Researcher: The target is peptide methionine sulfoxide reductase from Flavobacteriaceae: MMLPYLNSIPEGFCKGFYNKTPYRITKQIFNKGKSGKIFAEASDGSDFISLNYYITKRGFLLKPCEMASEKVVHFLRNITLCNETLSRENHLQK

The starting antibody Fv, numbered sequentially along its heavy (H:) and light (L:) chains, is: VH: EVQLVESGGGLIQPGGSLRLSCVVSGFTVSSYAMSWIRQAPGKGLEWVSVIYSSGTTFYADSVKGRFTISRDSSQNTLYLQMNSLRAEDTAVYYCARLGVDGGAWGQGTLVTVSS VL: DIQMTQSPSPLSASVGDRVTITCQASQDVFGLLNWYQQKPGKAPKLLIHDADTLQAGVPSRFSGSGSGTDFTFTISSLQPEDIATYYCQQSHRMKRTFGGGTKVEIK

The predicted pose of the binder on its target:
Amino acid sequence: MMLPYLNSIPEGFCKGFYNKTPYRITKQIFNKGKSGKIFAEASDGSDFISLNYYITKRGFLLKPCEMASEKVVHFLRNITLCNETLSRENHLQK
Amino acid sequence: EVQLVESGGGLIQPGGSLRLSCVVSGFTVSSYAMSWIRQAPGKGLEWVSVIYSSGTTFYADSVKGRFTISRDSSQNTLYLQMNSLRAEDTAVYYCARLGVDGGAWGQGTLVTVSS
Amino acid sequence: DIQMTQSPSPLSASVGDRVTITCQASQDVFGLLNWYQQKPGKAPKLLIHDADTLQAGVPSRFSGSGSGTDFTFTISSLQPEDIATYYCQQSHRMKRTFGGGTKVEIK
């Protein structure tokens, strides 16, 4: 169920909100979409998110970088992207 | 009011150690990523280290293994422990919150490493 | 580590001139590039974040542009108070890096 949340984040740089705090978010895609990296940092410097993900024949694998899986899952489920709110909502509805 | 005040700089011989302090007021030091940045006399800015709210740390390659960033939330103070000092470490050392919202810098403290 | 290369350094210009400083990153930093101003004896001051967004209170003669690896900082009409050294800084990775700086002087 995490893949729709990941797919709603555009490749490259975007901005969003998490816990009422602005975040700067980057998404890099590798291996023809079979893997990627998300890095996000709060604009006030209060926190950061770093994770890799992989789409394998056994399924989806989420690999947080130096943080708990629960932290990155909560972030991905609860961000609101600037200027992309409707597109993200449509992805999540699928 | 936000204020960051560095101290602990001075003259030290190569191979020596110093600990820099940065006393923070106006925000909780452990709630934000905190950084050390240095500037050699007449030279540019060089990022040195960061500690994130989680306690995760990162270092520039030039100082890794010699410098340790830390903090004490009860004193609201950021530290930089500098060991095995070299002449190339001579600089003004700034502590800073580098967030694009609410960022702030201290005035700097001078470290001189010379025989 | 991401290396940041600034040019020119130094730069001499007259009051009223358009001043342009460039910054090149060794890796893609997307739009996560900041510009700082440092006046002699002072700590650096953030002017522009995320390539093109002015900090509050920064005069509109300052602007920034670019993405990826190539970035530009512009002062549309140089004022005497703009004499300073300007630094780019990437914020894409936890290990920040600064450019070498561009000292702007009045000729």

Every structure and binding outcome here comes from prediction rather than measurement.

What happens with G to L at position H:99 and V to E at position H:100?

Modeller: H:G99 only grazes target S43, D44 and G45, while H:V100 rests against target R24 and S43 and shares a backbone hydrogen bond with S43. The mutant ranks lower than the start. H:L99 contacts D44 and H:E100 forms a salt bridge with R24, but H:R97 loses its bond to the D44 backbone, and H:Y32 loses target G45 and S46. The larger side chains may disturb the fit around this target loop.

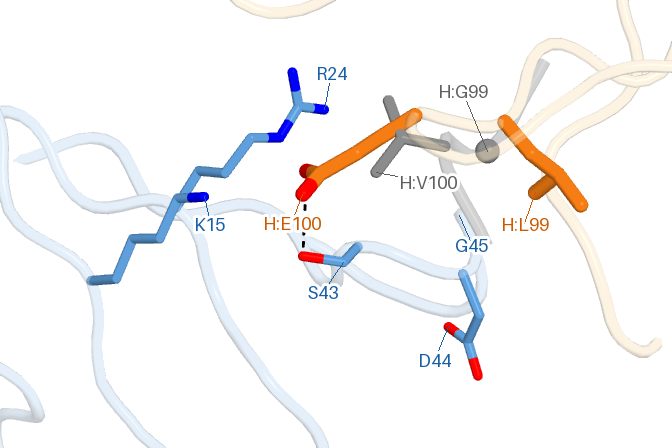
G to L at H:99 and V to E at H:100, with old side chains gray, new ones orange, and target K15, R24, S43, D44 and G45 blue. The close-ups each come from a single predicted structure, whose polar contacts are dashed; a bond that most other predictions lack is treated as absent in the text.

Researcher: What about D to S at position H:101 with G to F at position L:31?

Modeller: H:D101 lies against target S43 and D44, bonding backbone to backbone with S43, and L:G31 skims target F13. Predicted affinity is about unchanged, so the start remains the running best. Serine keeps only the backbone bond, L:F31 meets F13, and L:D50 loses its salt bridge to target K15. Gains and losses may cancel.

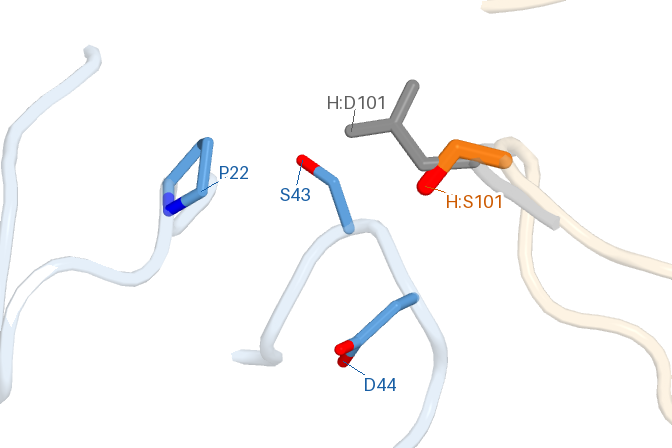
D to S at H:101, beside target P22, S43 and D44.

Researcher: And F to P at position L:30 with M to P at position L:94?

Modeller: L:F30 covers target G12, T26 and Q28, and L:M94 touches target F39 and F48. Predicted affinity increases, making this the running best. The prolines retain G12, T26 and F39, while L:H92 gains a hydrogen bond to Q28 and H:T56 reaches F48, although the H:R97 bond and the K15 salt bridge disappear. Compact, rigid residues may help their neighbors settle, but neither substitution can be credited alone.

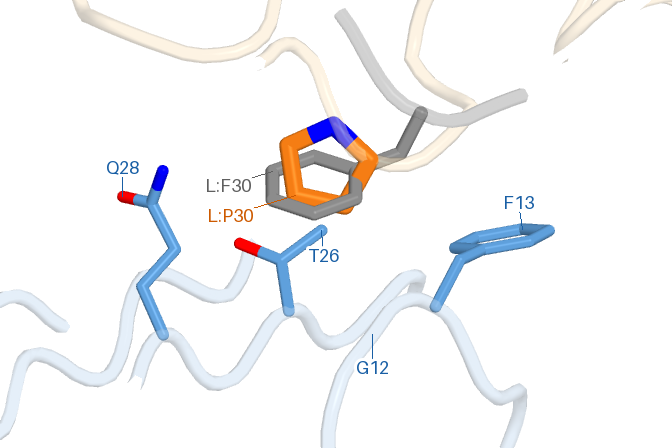
F to P at L:30, beside target G12, F13, T26 and Q28.

Researcher: With both prolines carried forward, what do G to S at position H:99 and G to N at position H:103 do?

Modeller: H:G99 hardly reaches target S43, D44 and G45, and H:G103 has no stable contact. This mutant ranks higher and becomes the running best. H:S99 sits against D44 and hydrogen bonds to its backbone, and H:R97 regains its own bond there. A small hydroxyl side chain plausibly suits this loop, though H:N103, still without a stable contact, could help indirectly.

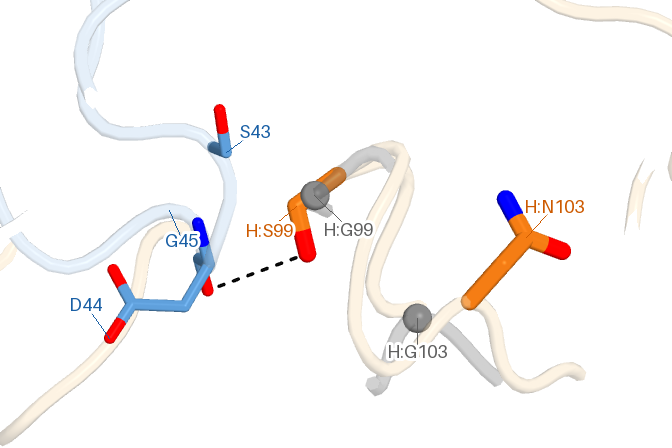
G to S at H:99 and G to N at H:103, with target S43, D44 and G45.

Researcher: Building on those four substitutions, how do D to R at position H:101 and R to N at position L:96 fare?

Modeller: H:D101 contacts target S43 and D44, and L:R96 forms a salt bridge with target E41. The pair is computed to be unfavorable. H:R101 preserves the aspartate's contacts, whereas L:N96 makes no lasting contact, so the missing charge pair is the likelier cause.

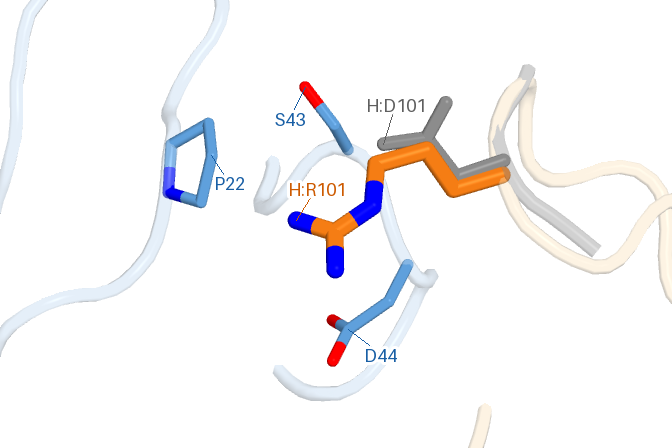
D to R at H:101, near target P22, S43 and D44.

Researcher: What follows from F to H at position H:58 and R to S at position H:97?

Modeller: H:F58 leans on target F48, and H:R97 bonds to the target D44 backbone. Predicted affinity decreases. Histidine merely brushes target E66, H:S97 has no steady partner, and H:S99 also loses its D44 bond. Either the lost aromatic packing or the looser hold on the loop could be responsible.

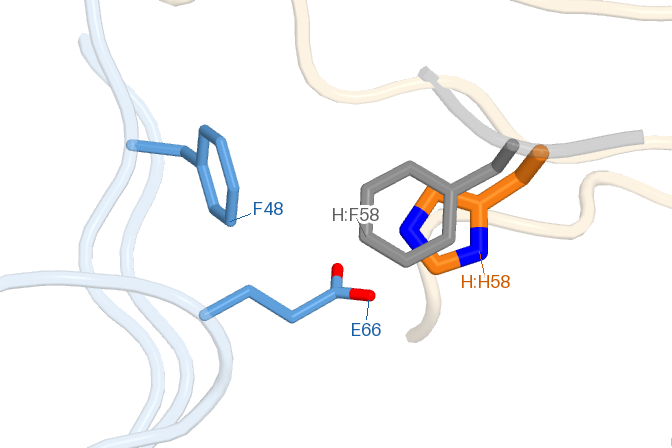
F to H at H:58, with target F48 and E66.

Researcher: Suppose F to M at position H:58 comes with D to W at position L:50.

Modeller: H:F58 touches target F48, while L:D50 contacts target F13 and pairs with the charge of target R24. This ranks far worse. Methionine only grazes target E66. Tryptophan spreads over target F13, K15 and R24 without a salt bridge, and R24 also loses H:V100 and its hydrogen bond with L:S91. Bulk probably cannot replace the polar network around that arginine, though the H:58 change may contribute.

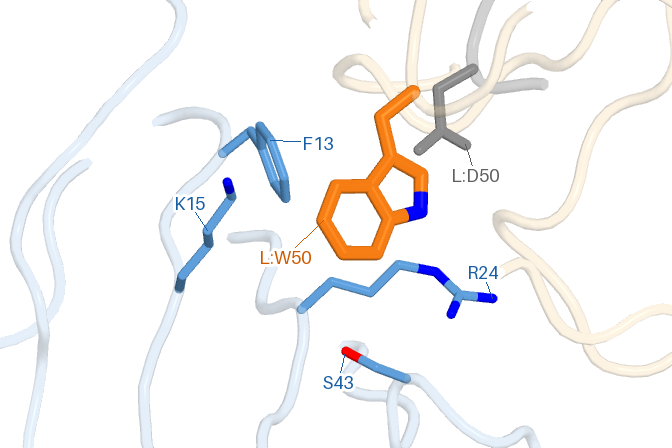
D to W at L:50, among target F13, K15, R24 and S43.

Researcher: How about D to G at position H:101 and L to P at position L:32?

Modeller: H:D101 rests on target S43 and D44, and L:L32 spans target F13, R24 and T26. The mutant ranks lower. Glycine keeps just the backbone bond, proline misses R24, and L:H92 loses its bond to target Q28. Thinner packing at both sites is a plausible explanation.

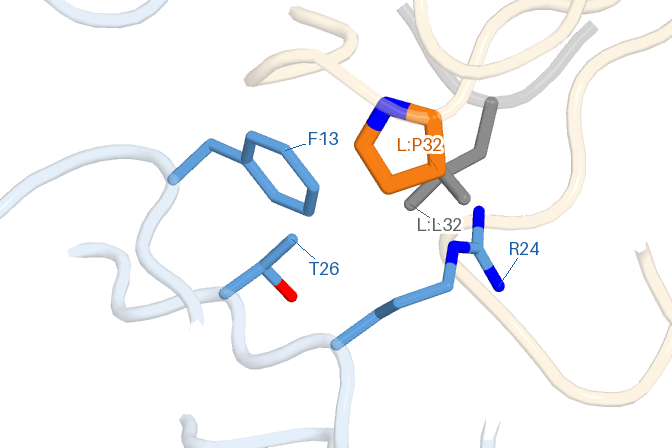
L to P at L:32, facing target F13, R24 and T26.

Researcher: And D to A at position H:101 with P to D at position L:94?

Modeller: H:D101 touches target S43 and D44, and L:P94 sits on target F39. Predicted affinity decreases. Alanine maintains the existing contacts, but L:D94 scarcely meets F39, H:F58 leaves target F48, and the L:H92 bond to target Q28 goes. A charged group likely suits this aromatic patch poorly.

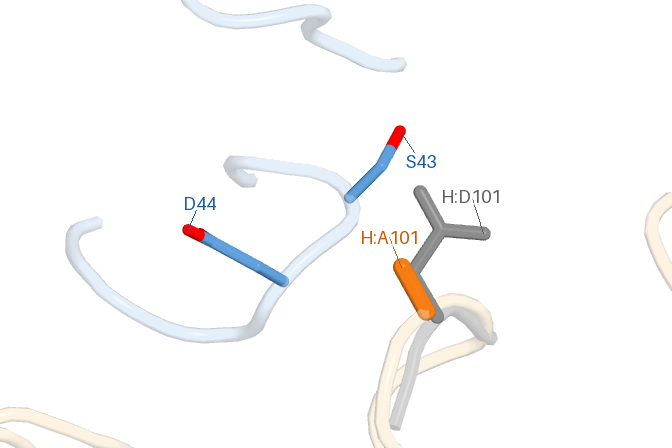
D to A at H:101, beside target S43 and D44.

Researcher: What comes of Y to R at position H:32 and L to F at position L:32?

Modeller: H:Y32 lines target D44, G45 and S46, and L:L32 meets target F13, R24 and T26. The combination is computed to be unfavorable. Both replacements keep those partners, arginine adding a bond to the D44 backbone and phenylalanine reaching target F39. L:S91 loses its bond to R24, but the contacts do not clearly explain the decline.

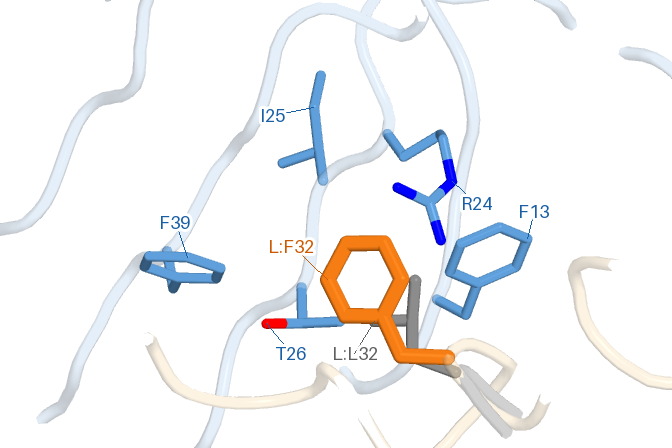
L to F at L:32, with target F13, R24, I25, T26 and F39.

Researcher: Where does Y to S at position H:52 with R to Y at position L:93 rank?

Modeller: H:Y52 hydrogen bonds to target E41 and lies against both it and target F48. L:R93 bonds to target Q28 but sits near the like-charged target K37. The mutant ranks worse. Serine retains only F48, L:Y93 shifts to target F39, and H:T56 loses F48. The lost hydrogen bonds may outweigh any relief from charge repulsion.

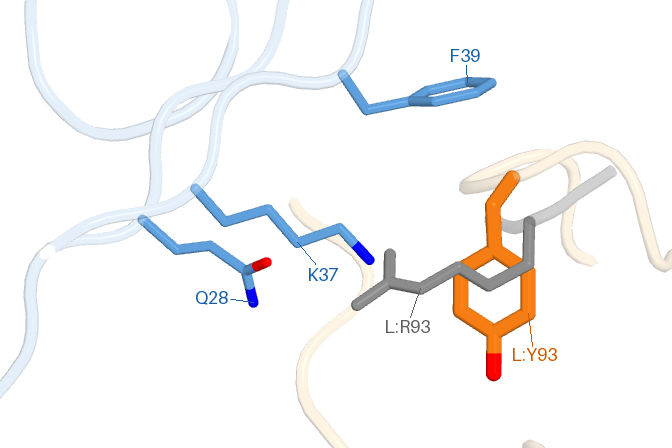
R to Y at L:93, near target Q28, K37 and F39.

Researcher: What about P to L at position L:30 and P to W at position L:94?

Modeller: In the running best, L:P30 touches target G12, F13 and T26, and L:P94 touches target F39. The ranking is about level, so the prolines stay. Leucine keeps G12 and T26, and tryptophan keeps F39. L:D50 regains its salt bridge to target K15 while some other contacts lapse. These sites seem to tolerate larger nonpolar residues, so proline's size and rigidity are apparently not essential.

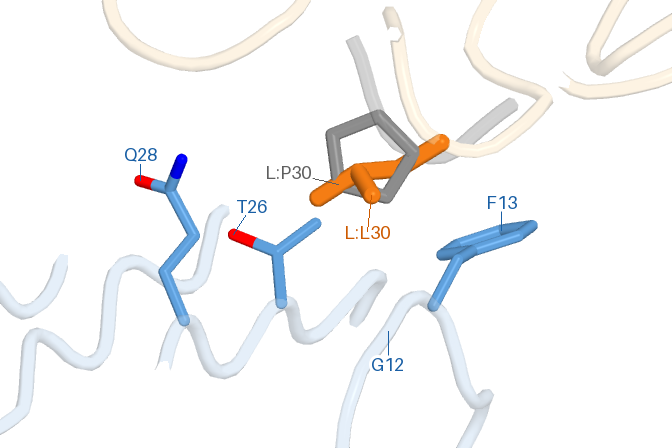
P to L at L:30, beside target G12, F13, T26 and Q28.

Researcher: How do N to E at position L:34 and R to Y at position L:96 compare?

Modeller: L:N34 is at the fringe of target R24, and L:R96 pairs with target E41. Predicted affinity decreases. L:E34 gains a salt bridge to R24, while L:Y96 offers E41 a neutral hydrogen bond. Neighbors also lose contacts with target F48, T26 and Q28. The new charge pair apparently does not make up for these losses.

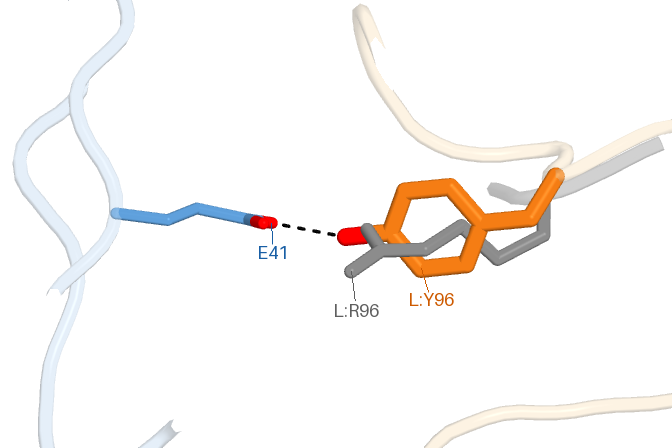
R to Y at L:96, opposite target E41.

Researcher: And S to G at position H:99 with R to L at position L:96?

Modeller: H:S99 bonds to the target D44 backbone, and L:R96 supplies the salt bridge to target E41. This mutant ranks far lower. Glycine only skims the loop, leucine finds no stable partner, and H:Y52 loses its E41 bond too. Stripping that carboxylate of polar partners while loosening the loop probably accounts for the large drop.

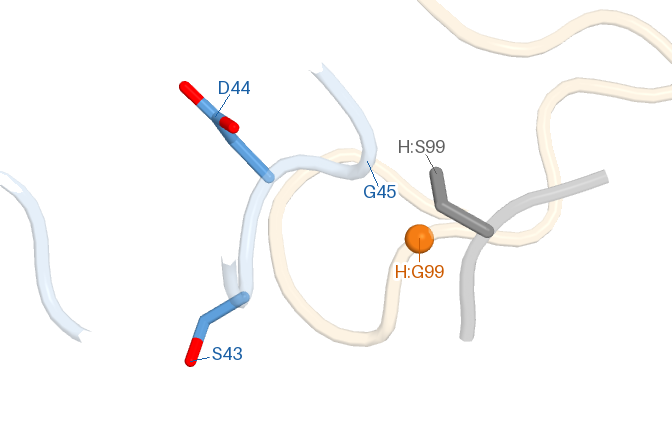
S to G at H:99, with target S43, D44 and G45.

Researcher: What do R to Y at position H:97 and V to A at position H:100 give?

Modeller: H:R97 bonds to the target D44 backbone, and H:V100 contacts target R24 and S43. The change is computed to be unfavorable. Both replacements preserve those interactions, while H:S99 switches its bond from D44 to S43 and H:D101 gains one to D44. The contacts offer no clear reason for the result.

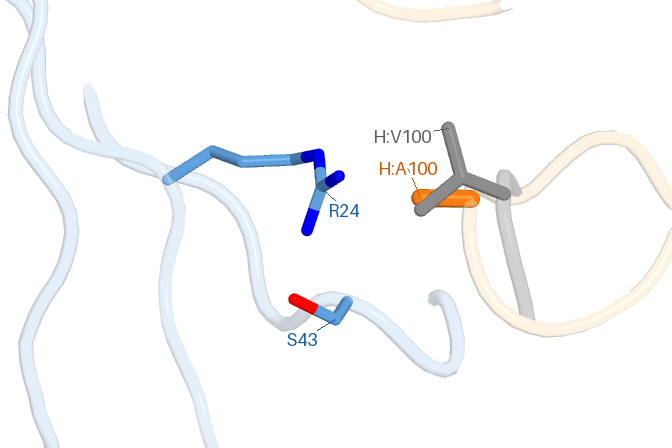
V to A at H:100, beside target R24 and S43.

Researcher: What happens with Y to Q at position H:52 and R to Y at position L:96?

Modeller: Both original residues engage target E41, and H:Y52 also touches target F48. Predicted affinity decreases sharply. The modelled placement is too uncertain to describe new contacts. Changing both partners of E41 may remove an anchor, but that is only an inference.

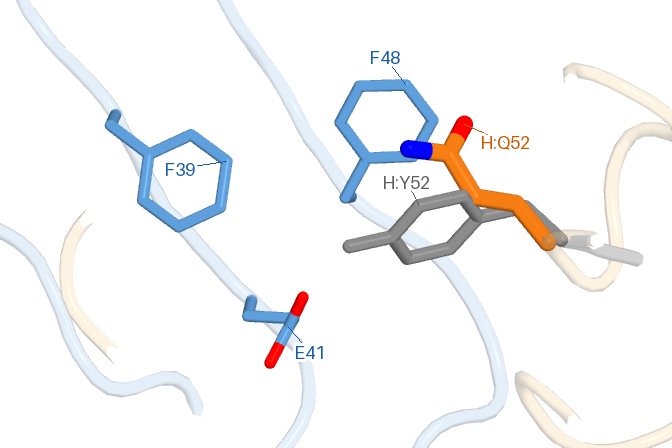
Y to Q at H:52, overlaid on the earlier design's pose, with target F39, E41 and F48.

Researcher: Which design is best overall?

Modeller: It combines F to P at position L:30, M to P at position L:94, G to S at position H:99 and G to N at position H:103. It ranks far better than the start, and its interface is predicted with confidence.

Its sequence is: VH: EVQLVESGGGLIQPGGSLRLSCVVSGFTVSSYAMSWIRQAPGKGLEWVSVIYSSGTTFYADSVKGRFTISRDSSQNTLYLQMNSLRAEDTAVYYCARLSVDGNAWGQGTLVTVSS VL: DIQMTQSPSPLSASVGDRVTITCQASQDVPGLLNWYQQKPGKAPKLLIHDADTLQAGVPSRFSGSGSGTDFTFTISSLQPEDIATYYCQQSHRPKRTFGGGTKVEIK

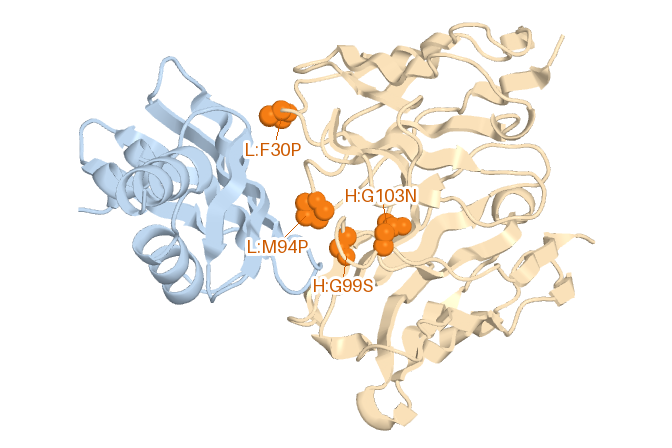
The whole final complex, with the target pale blue, the binder pale orange and side chains that differ from the start as orange spheres.

Researcher: What does this target want from a binder?

Modeller: The predictions favor charged and polar partners for target E41 and R24. For E41, these are the positive L:R96 and the hydroxyl of H:Y52. For R24, they are the acidic L:D50 and the hydrogen-bonding L:S91, flanked by nonpolar L:L32 and H:V100.

Along the target loop from S43 to S46, they favor hydrogen bonds to the backbone, including those from H:R97 and the small H:S99, with H:Y32 alongside. H:101 bonds through its own backbone, so its side chain may matter less. They also favor nonpolar residues at L:30 near target T26 and at L:94 on target F39, plus the aromatic H:F58 against target F48.

Because substitutions come in pairs, individual roles remain inferred. Still, the predictions argue against replacing L:R96, trading the charge at L:50 for bulk, putting an acid at L:94 or enlarging H:99 and H:100 together. Added contacts alone do not ensure higher predicted affinity.